The binder covered a surface of Immunity protein 42, from the Bacteroidota/Chlorobiota group, made mostly of loops, with aromatic side chains lying beside a run of acidic ones. All structures and outcomes here were computed, with the effect of each swap inferred from a predicted complex and never measured.

Target sequence: MGLENEVFIGDKNTFAIRYVPGFSYKDSGHYYAYCHLVLGGQIIGDEDESCFLSTWKGTLERLKDKFKHDFSSFSHPEFRNKNNEELFELIWKANQLEEDFKPEFSHLPILDNKVWAACHLSIDETTDAYQITMTNDNGAIKFLWSGWREPCPADKIDKLFSVTVDRDFIVATLEECLERIENEYLNYPKV

Starting binder, 65 residues: PFFKLLLRQAEKVVAKGTLNKFKAKFKMIYFFIDQKKKQGTLTDEDKEDIKRIDELYDEFMERNQ

The predicted pose of the binder on its target:
């Protein structure tokens, strides 16, 4: 499935950003690139669709800053002694907006919006078909994710996956990606 | 295969895209085709991919007359 010219910034088996050089462009004042989150060897989203670069860049900058300067927000006493399924349920299913609340999760504590927002990963439209959480796992970050619709592959829909990644590795990966975008985007060809 | 990404996008937008998505996608696709032609670096595989892209363009245009 991969393209000959695709690049993985970071480690595709744990945490990476997939990028396809040579097809980035600008059109009508907007910048487009082929950038996708990669977790545990899975490309998140539709690898054939470009992303809106300003949203992508802005979200990655905020995520990087959170890992560097606000790491305690990935921790909560209620995360203790939970397996992956319980942790994922706690963050995603039990702590949604009130109109989305499901009674089967009423036994789980309600977390404040700061914890939910900190532990939720949403970058742009590429992540819309996925639910992704980030929590502190002994100083590293545990990613948990599940796709619920296309473009998630049919054989992976509603399955829960996990990878734990060193915090400094994530920051370095994001810094490399952002630096590359910053050095290249003014040279994107106008279509 | 330089154009495989663009070919897959062409296939998707012809199959289920709106006219506006079609116009935007094919504008971008033909831009990159023209750039590689100017560089003089088209492979035989590139030429086959471009031929299929042209067929997909014509298919959409015929359907939307």
């Amino acid at each position: 499935m991969g393209l000959e010219n695709e690049v993985f910034i970071g480690d595709k088996n744990t945490f990476a950003i997939r990028y396809v050089p040579g097809f980035s462009y600008k059109d009508s004042g907007h910048y487009y690139a082929y950038c996708h989150l990669v977790l545990g060897g899975q490309i998140i989203g539709d690898e054939d669709e470009s992303c809106f670069l300003s949203t992508w860049k802005g979200t990655l900058e905020r995520l990087k800053d959170k890992f560097k300067h606000d790491f305690s927000s990935f921790s909560h006493p209620e995360f203790r002694n939970k397996n992956n399924e319980e942790l994922f349920e706690l963050i995603w299913k039990a702590n949604q907006l009130e109109e989305d609340f499901k009674p089967e999760f009423s036994h789980l504590p309600i977390l404040d919006n700061k914890v939910w927002a900190a532990c939720h990963l949403s970058i742009d439209e590429t992540t819309d078909a996925y639910q992704i959480t980030m929590t502190n796992d002994n100083g590293a970050i545990k990613f948990l994710w599940s796709g619920w619709r296309e473009p998630c592959p049919a054989d992976k829909i509603d399955k829960l996956f996990s990878v734990t990644v060193d915090r400094d590795f994530i920051v370095a990966t994001l810094e490399e990606c952002l630096e590359r975008i910053e050095n290249e985007y003014l040279n994107y060809p106008k279509v | 295969p330089f154009f495989k990404l663009l070919l897959r996008q062409a296939e998707k937008v012809v199959a289920k895209g709106t006219l506006n998505k079609f116009k935007a996608k094919f504008k971008m696709i033909y831009f990159f085709i023209d750039q590689k032609k100017k560089q003089g670096t088209l492979t035989d595989e590139d030429k086959e991919d471009i031929k299929r892209i042209d067929e997909l363009y014509d298919e959409f245009m015929e359907r939307n007359q």

The binder's first helix lay across the target's L3, F23 and Y34 and reached the acidic D46 and D48. Its second helix met the target's F23, Y25, E49, P189 and V191. Swaps were always made in the binder, each time in the parent, meaning the best design up to that point.

## Variant 1: positions 4 and 9

The binder bearing K to A at position 4 and Q to I at position 9 was predicted to engage the target far more tightly than the starting design. Both sites were in the first helix. Position 4 only grazed the target's L3 with either residue. Q9 had hydrogen bonded to the target's Y34 and the backbone of D48; I9 gave up those bonds but still rested against both residues. The binder's R8 also gained contact with the target's L3 and a salt bridge to E47, while coming near the like-charged R18. A nonpolar neighbor may have suited the Y34 ring, but neither swap was tested alone. This variant became the parent.

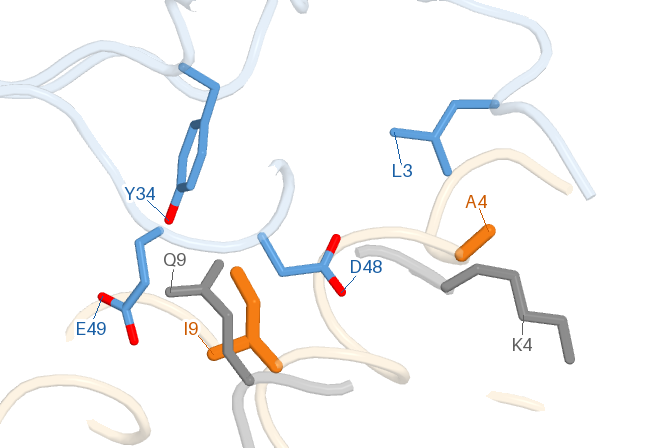
Q to I at position 9 and K to A at position 4, with old side chains gray, new ones orange, and the target's L3, Y34, D48 and E49 blue. Throughout, dashed lines are the polar contacts of just the one model drawn; the text goes by what most predictions agree on, which may be fewer bonds.

## Variant 2: positions 5 and 16

L to V at position 5, with K to Q at position 16, was evaluated for binding, and the prediction was strongly unfavorable. In the first helix, L5 had nestled among the target's L3, V20, F23, Y34 and D48, whereas the loop residue K16 only brushed the target's E150. The variant could not be placed reliably. The shorter, branched valine was the likelier cause, and the parent was kept.

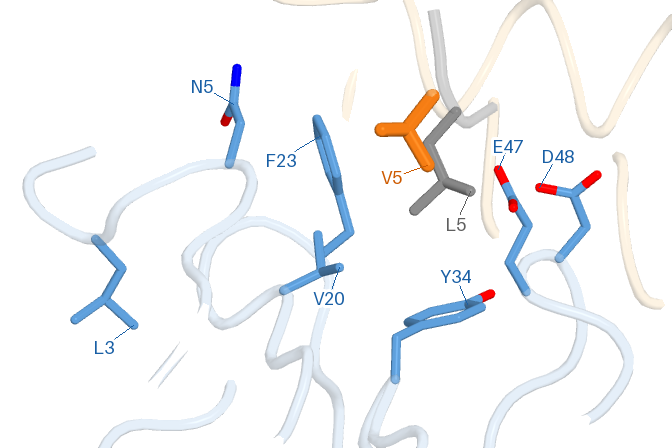
L to V at position 5, with the target's L3, V20, F23, Y34 and D48.

## Variant 3: positions 5 and 32

L to P at position 5 and F to A at position 32 were predicted to leave the binder far less potent than the parent. No dependable complex emerged. Proline could have distorted the first helix, while alanine removed a second-helix ring that had lain against the target's F23, Y25 and P189. Either might have been enough.

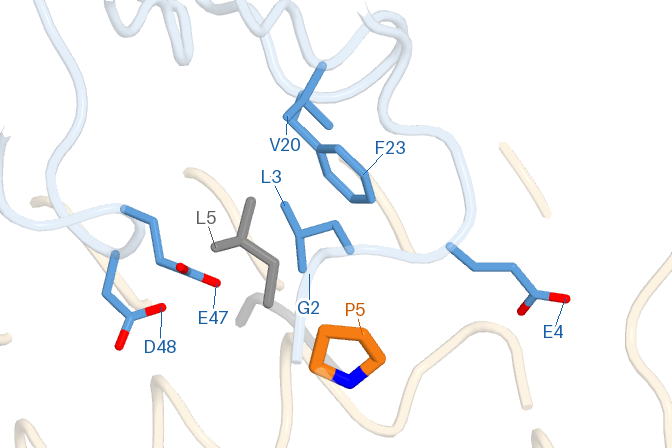
L to P at position 5, with the target's L3, V20, F23 and D48.

## Variant 4: position 8

The variant with R to Q at position 8 was expected to bind much less strongly. From the first helix, R8 had formed salt bridges with the target's E47 and D48, hydrogen bonded to the backbone of M1 and leaned on L3. With glutamine, which is shorter and uncharged, the binder's placement became uncertain, suggesting that this network helped to anchor it.

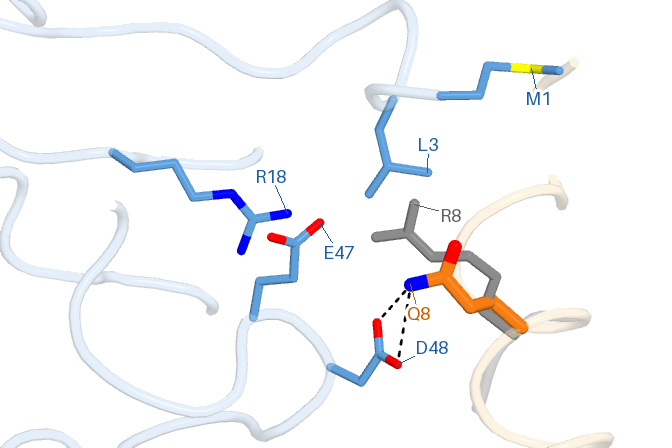
R to Q at position 8, with the target's M1, L3, R18, E47 and D48.

## Variant 5: positions 5 and 25

The computed effect of L to F at position 5 and K to F at position 25 was a large reduction in binding. The model found no convincing arrangement. A ring may have been too bulky for the space L5 occupied, and the second swap removed a salt bridge from the second helix to the target's E49. The two effects could not be separated.

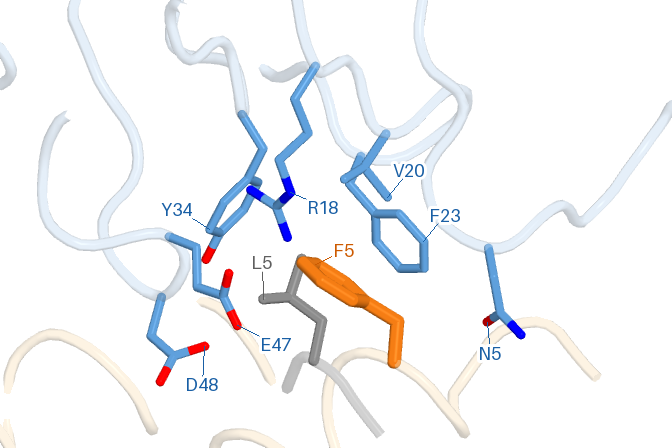
L to F at position 5, with the target's V20, F23, Y34 and D48.

## Variant 6: positions 12 and 16

The binder bearing K to R at both positions 12 and 16 was predicted to hold the target far less tightly than the parent. In the first helix, R12 kept the lysine's salt bridges to the target's D46 and D48, while R16 lost a faint contact with E150. The binder's I9 came away from the target's D48, and its F32 from P189. These small changes did not explain so large a drop.

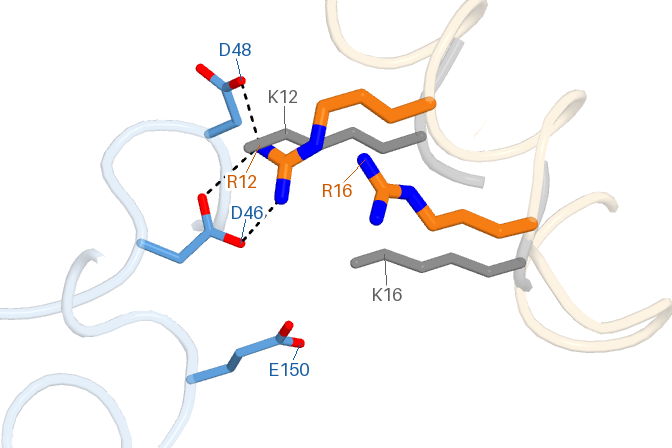
K to R at positions 12 and 16, with the target's D46, D48 and E150.

## Variant 7: positions 6 and 32

For L to K at position 6 with F to W at position 32, the predicted effect on binding was strongly unfavorable. L6, in the first helix, and F32 had both rested against the target's F23, and the variant had no trustworthy placement. A charge beside that ring or the extra bulk of tryptophan could each have disturbed the fit.

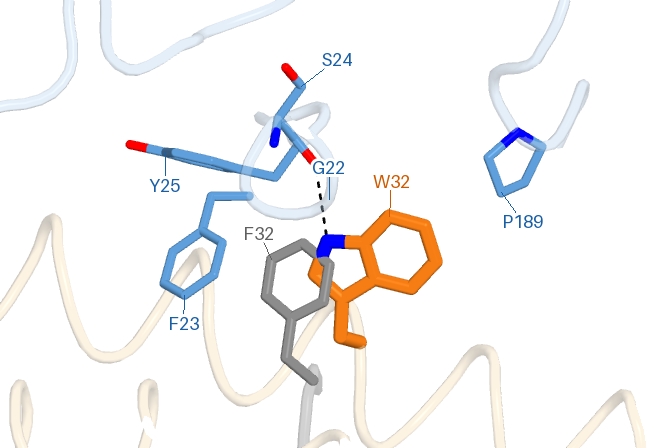
F to W at position 32, with the target's F23, Y25 and P189.

## Variant 8: position 32

F to M at position 32 made the binder much less potent in the prediction. Methionine still reached the target's F23 and Y25 but not P189, and the binder's K27 lost contact with the target's V191. A flexible chain probably made a poor substitute for a flat ring against two aromatic partners.

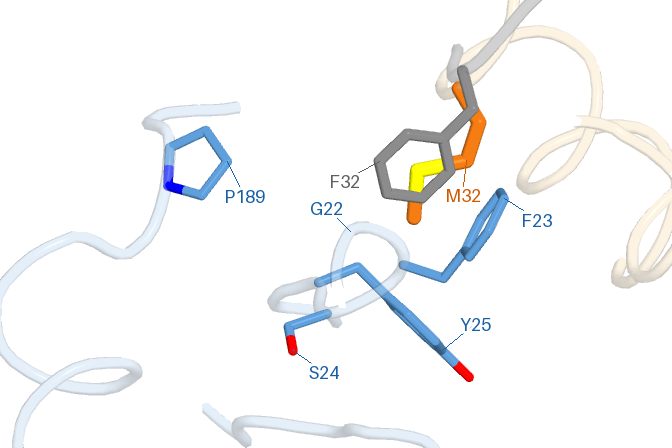
F to M at position 32, with the target's F23, Y25 and P189.

## Variant 9: positions 21 and 35

The variant with K to Y at position 21 and Q to R at position 35, both in the second helix, was expected to bind less strongly. K21's salt bridge to the target's E49 gave way to a hydrogen bond and side-chain contact from tyrosine. Position 35 skimmed the target's P189 before and after, and the binder's F32 lost touch with that proline. Losing the charge pair may have mattered, but it was not isolated.

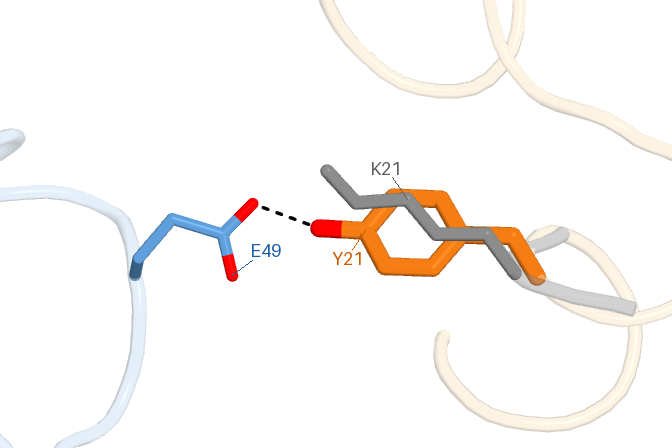
K to Y at position 21, with the target's E49.

## Variant 10: position 6

The modelled effect of L to Y at position 6 was a large loss of binding. Leucine had sat against the target's F23, and with tyrosine no reliable complex formed. As the binder's F2 and F32 also gathered around that ring, there may have been little room for a larger, more polar group.

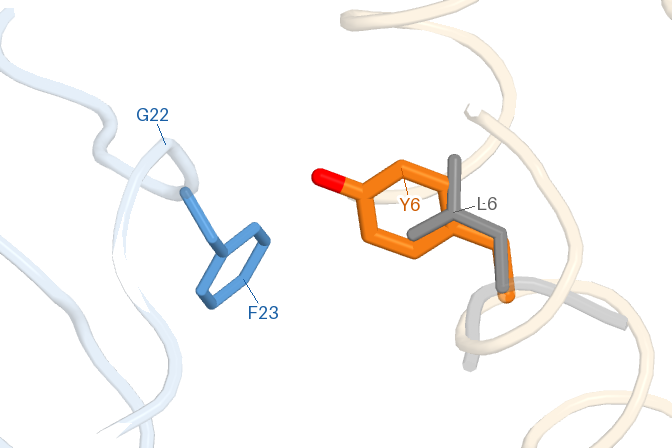
L to Y at position 6, with the target's G22 and F23.

## Variant 11: position 28

The binder bearing M to L at position 28 was predicted to engage the target more tightly than the parent. Both residues lay against the target's Y25 from the second helix. The binder's F2 gained a backbone hydrogen bond to the target's N5, while K27 lost the target's V191 and F32 lost P189, so those two contacts appeared dispensable. Leucine, less flexible and well suited to a helix, may have seated better on the tyrosine. This variant became the new parent.

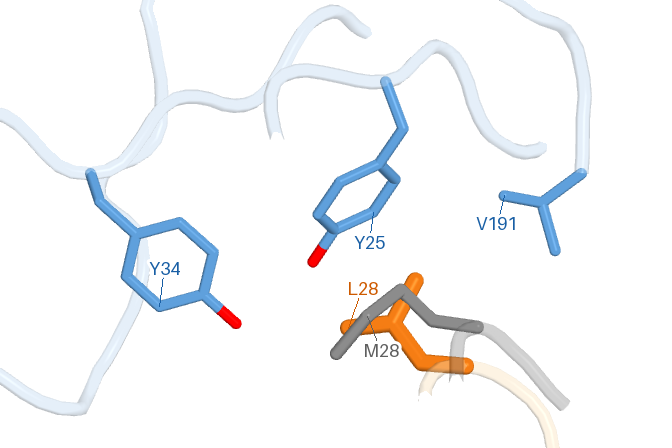
M to L at position 28, with the target's Y25, Y34 and V191.

## Variant 12: positions 2 and 25

F to Y at position 2, with K to E at position 25, had a roughly neutral predicted effect on binding. In the N-terminal loop, Y2 stayed against the target's F23 but lost the backbone hydrogen bond to N5. E25 replaced the salt bridge to the target's E49 with a like-charge approach. Unless the swaps offset each other, neither lost interaction counted for much. The parent was kept.

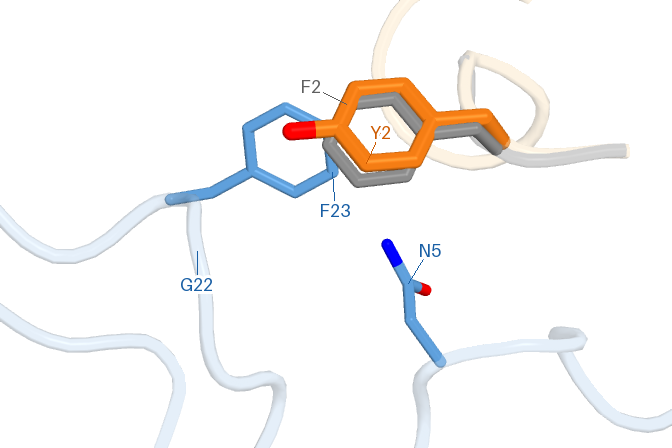
F to Y at position 2, with the target's N5, G22 and F23.

## Variant 13: positions 25 and 31

K to M at position 25 and F to Y at position 31 were predicted to make the binder far less potent. Its position on the target was no longer well defined. K25 had paired with the target's E49, and F31, also in the second helix, had covered the target's P189, K190 and V191. Since a charge reversal at position 25 had been tolerated, suspicion fell on the added hydroxyl at position 31, though this was untested alone.

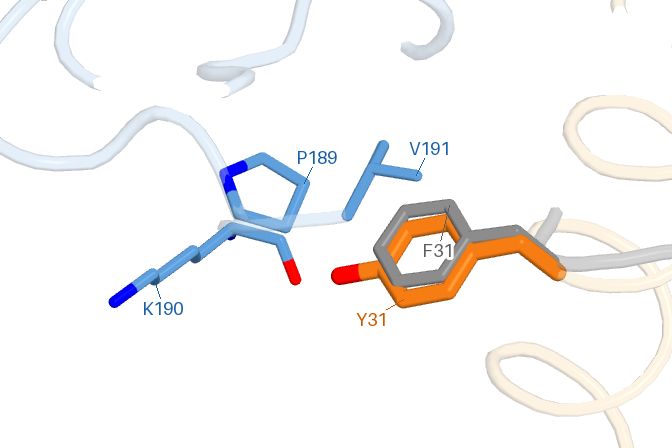
F to Y at position 31, laid onto the parent's pose, with the target's P189, K190 and V191.

## Variant 14: position 8

The variant with R to M at position 8 was expected to bind far more weakly, and it could not be docked with confidence. Methionine offered a long nonpolar chain for the target's L3, but neither salt bridges to E47 and D48 nor a hydrogen bond to M1. Together with the glutamine result, this pointed to a need for arginine's charged tip.

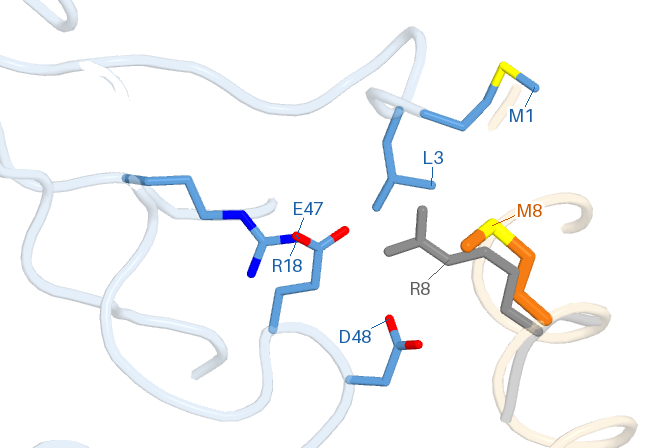
R to M at position 8, laid onto the parent's pose, with the target's M1, L3, R18, E47 and D48.

## Variant 15: position 3

The computed effect of F to M at position 3 was a reduction in binding. In the N-terminal loop, F3 had touched the target's F23, whereas methionine made no consistent contact. The binder's F2, L5 and R8 lost contacts with the target's N5, V20 and L3, respectively, although its F32 regained P189. The ring may have steadied this whole end of the binder.

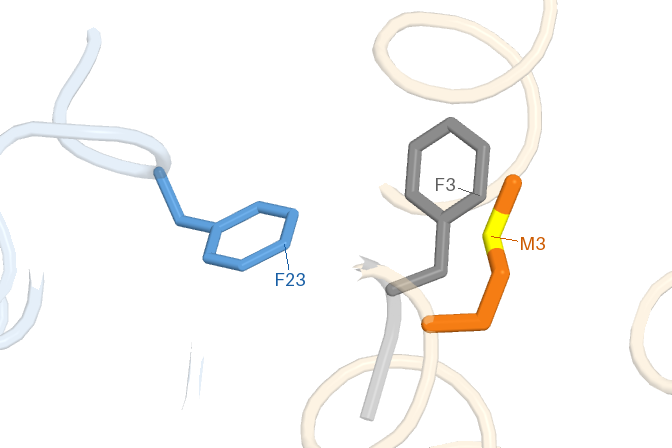
F to M at position 3, with the target's F23.

## Variant 16: position 32

The binder bearing F to V at position 32 was predicted to engage the target far less tightly, with no credible placement. Valine was probably too short to span the target's F23 and Y25 as phenylalanine had. Like the methionine result, this suggested that nonpolar character alone was insufficient.

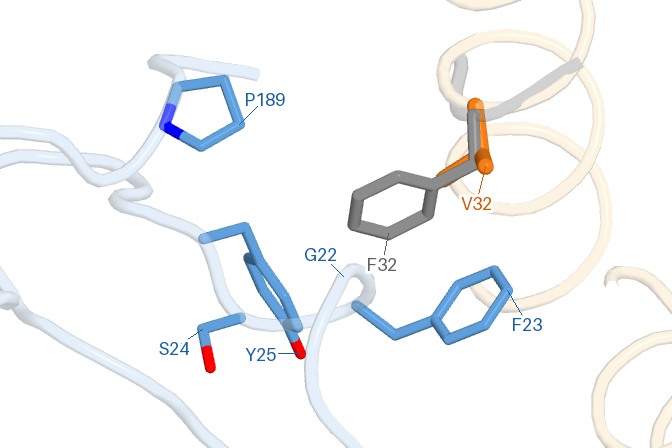
F to V at position 32, laid onto the parent's pose, with the target's F23, Y25 and P189.

## Variant 17: position 28

For L to P at position 28, the binding prediction was strongly unfavorable. Proline still touched the target's Y25, and the binder's K27 even gained a salt bridge to the target's D27. The contacts did not account for the loss; more likely, proline strained the second helix.

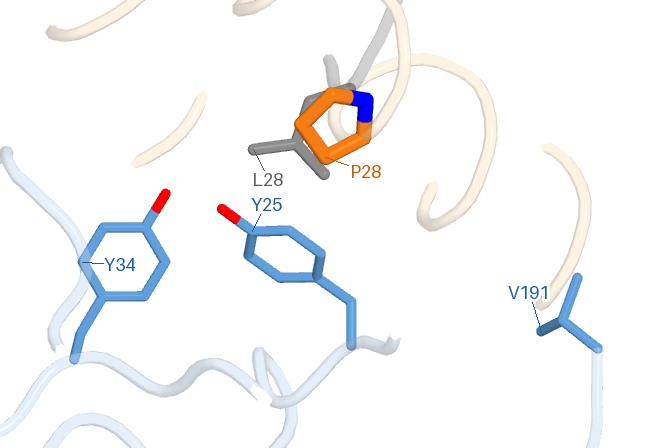
L to P at position 28, with the target's Y25, Y34 and V191.

## Variant 18: position 5

L to A at position 5 left the binder far less potent in the prediction, and its placement was unresolved. A methyl group presumably could not fill the space among the target's L3, V20, F23, Y34 and D48. This single swap supported the earlier hints that leucine's size and shape mattered here.

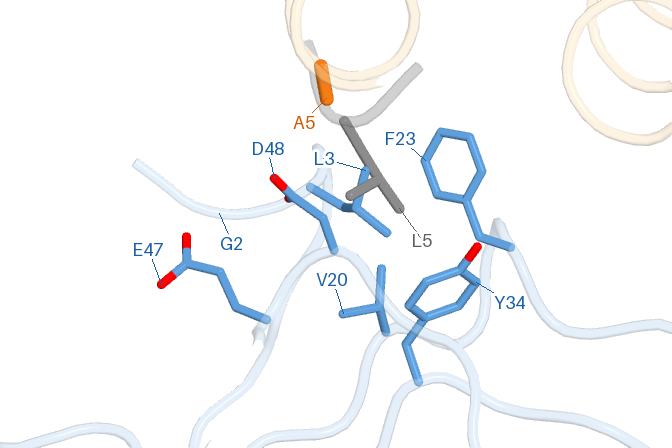
L to A at position 5, with the target's L3, V20, F23, Y34 and D48.

## What the target wants from a binder

The best design was variant 11, carrying K to A at position 4, Q to I at position 9 and M to L at position 28. Its modelled interface was confident, and it was predicted to bind far better than the start.

Final binder: PFFALLLRIAEKVVAKGTLNKFKAKFKLIYFFIDQKKKQGTLTDEDKEDIKRIDELYDEFMERNQ

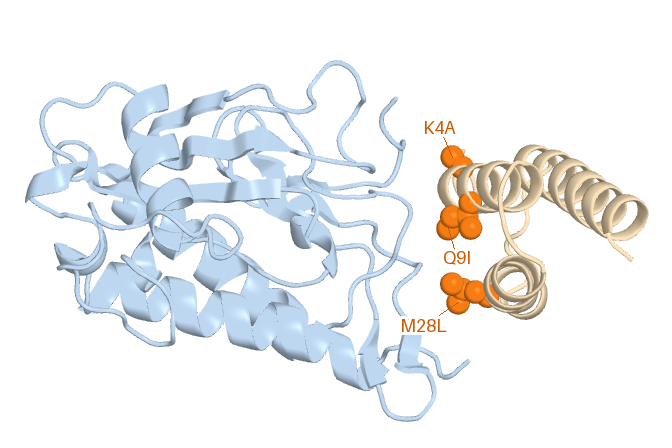
The whole final complex, with the target pale blue, the binder pale orange and the side chains that differ from the start as orange spheres.

The predictions favored closely fitted nonpolar side chains around the target's F23, Y25 and Y34: leucine at binder positions 5, 6 and 28, and phenylalanine at 3 and 32. They also favored arginine at position 8, facing the target's E47 and D48. Support came only from paired swaps for A4 with I9, for F31 over the target's C-terminal loop, and for K12 and K21 at the acidic stretch. Positions 2 and 25 seemed more forgiving.

The changes to avoid, by these predictions, were shrinking L5, replacing L6 with tyrosine, removing the rings at positions 3 and 32, neutralizing R8 and putting proline in the interface helices. Even conservative swaps often fared badly, so this surface appeared to select for side-chain shape as well as chemical class.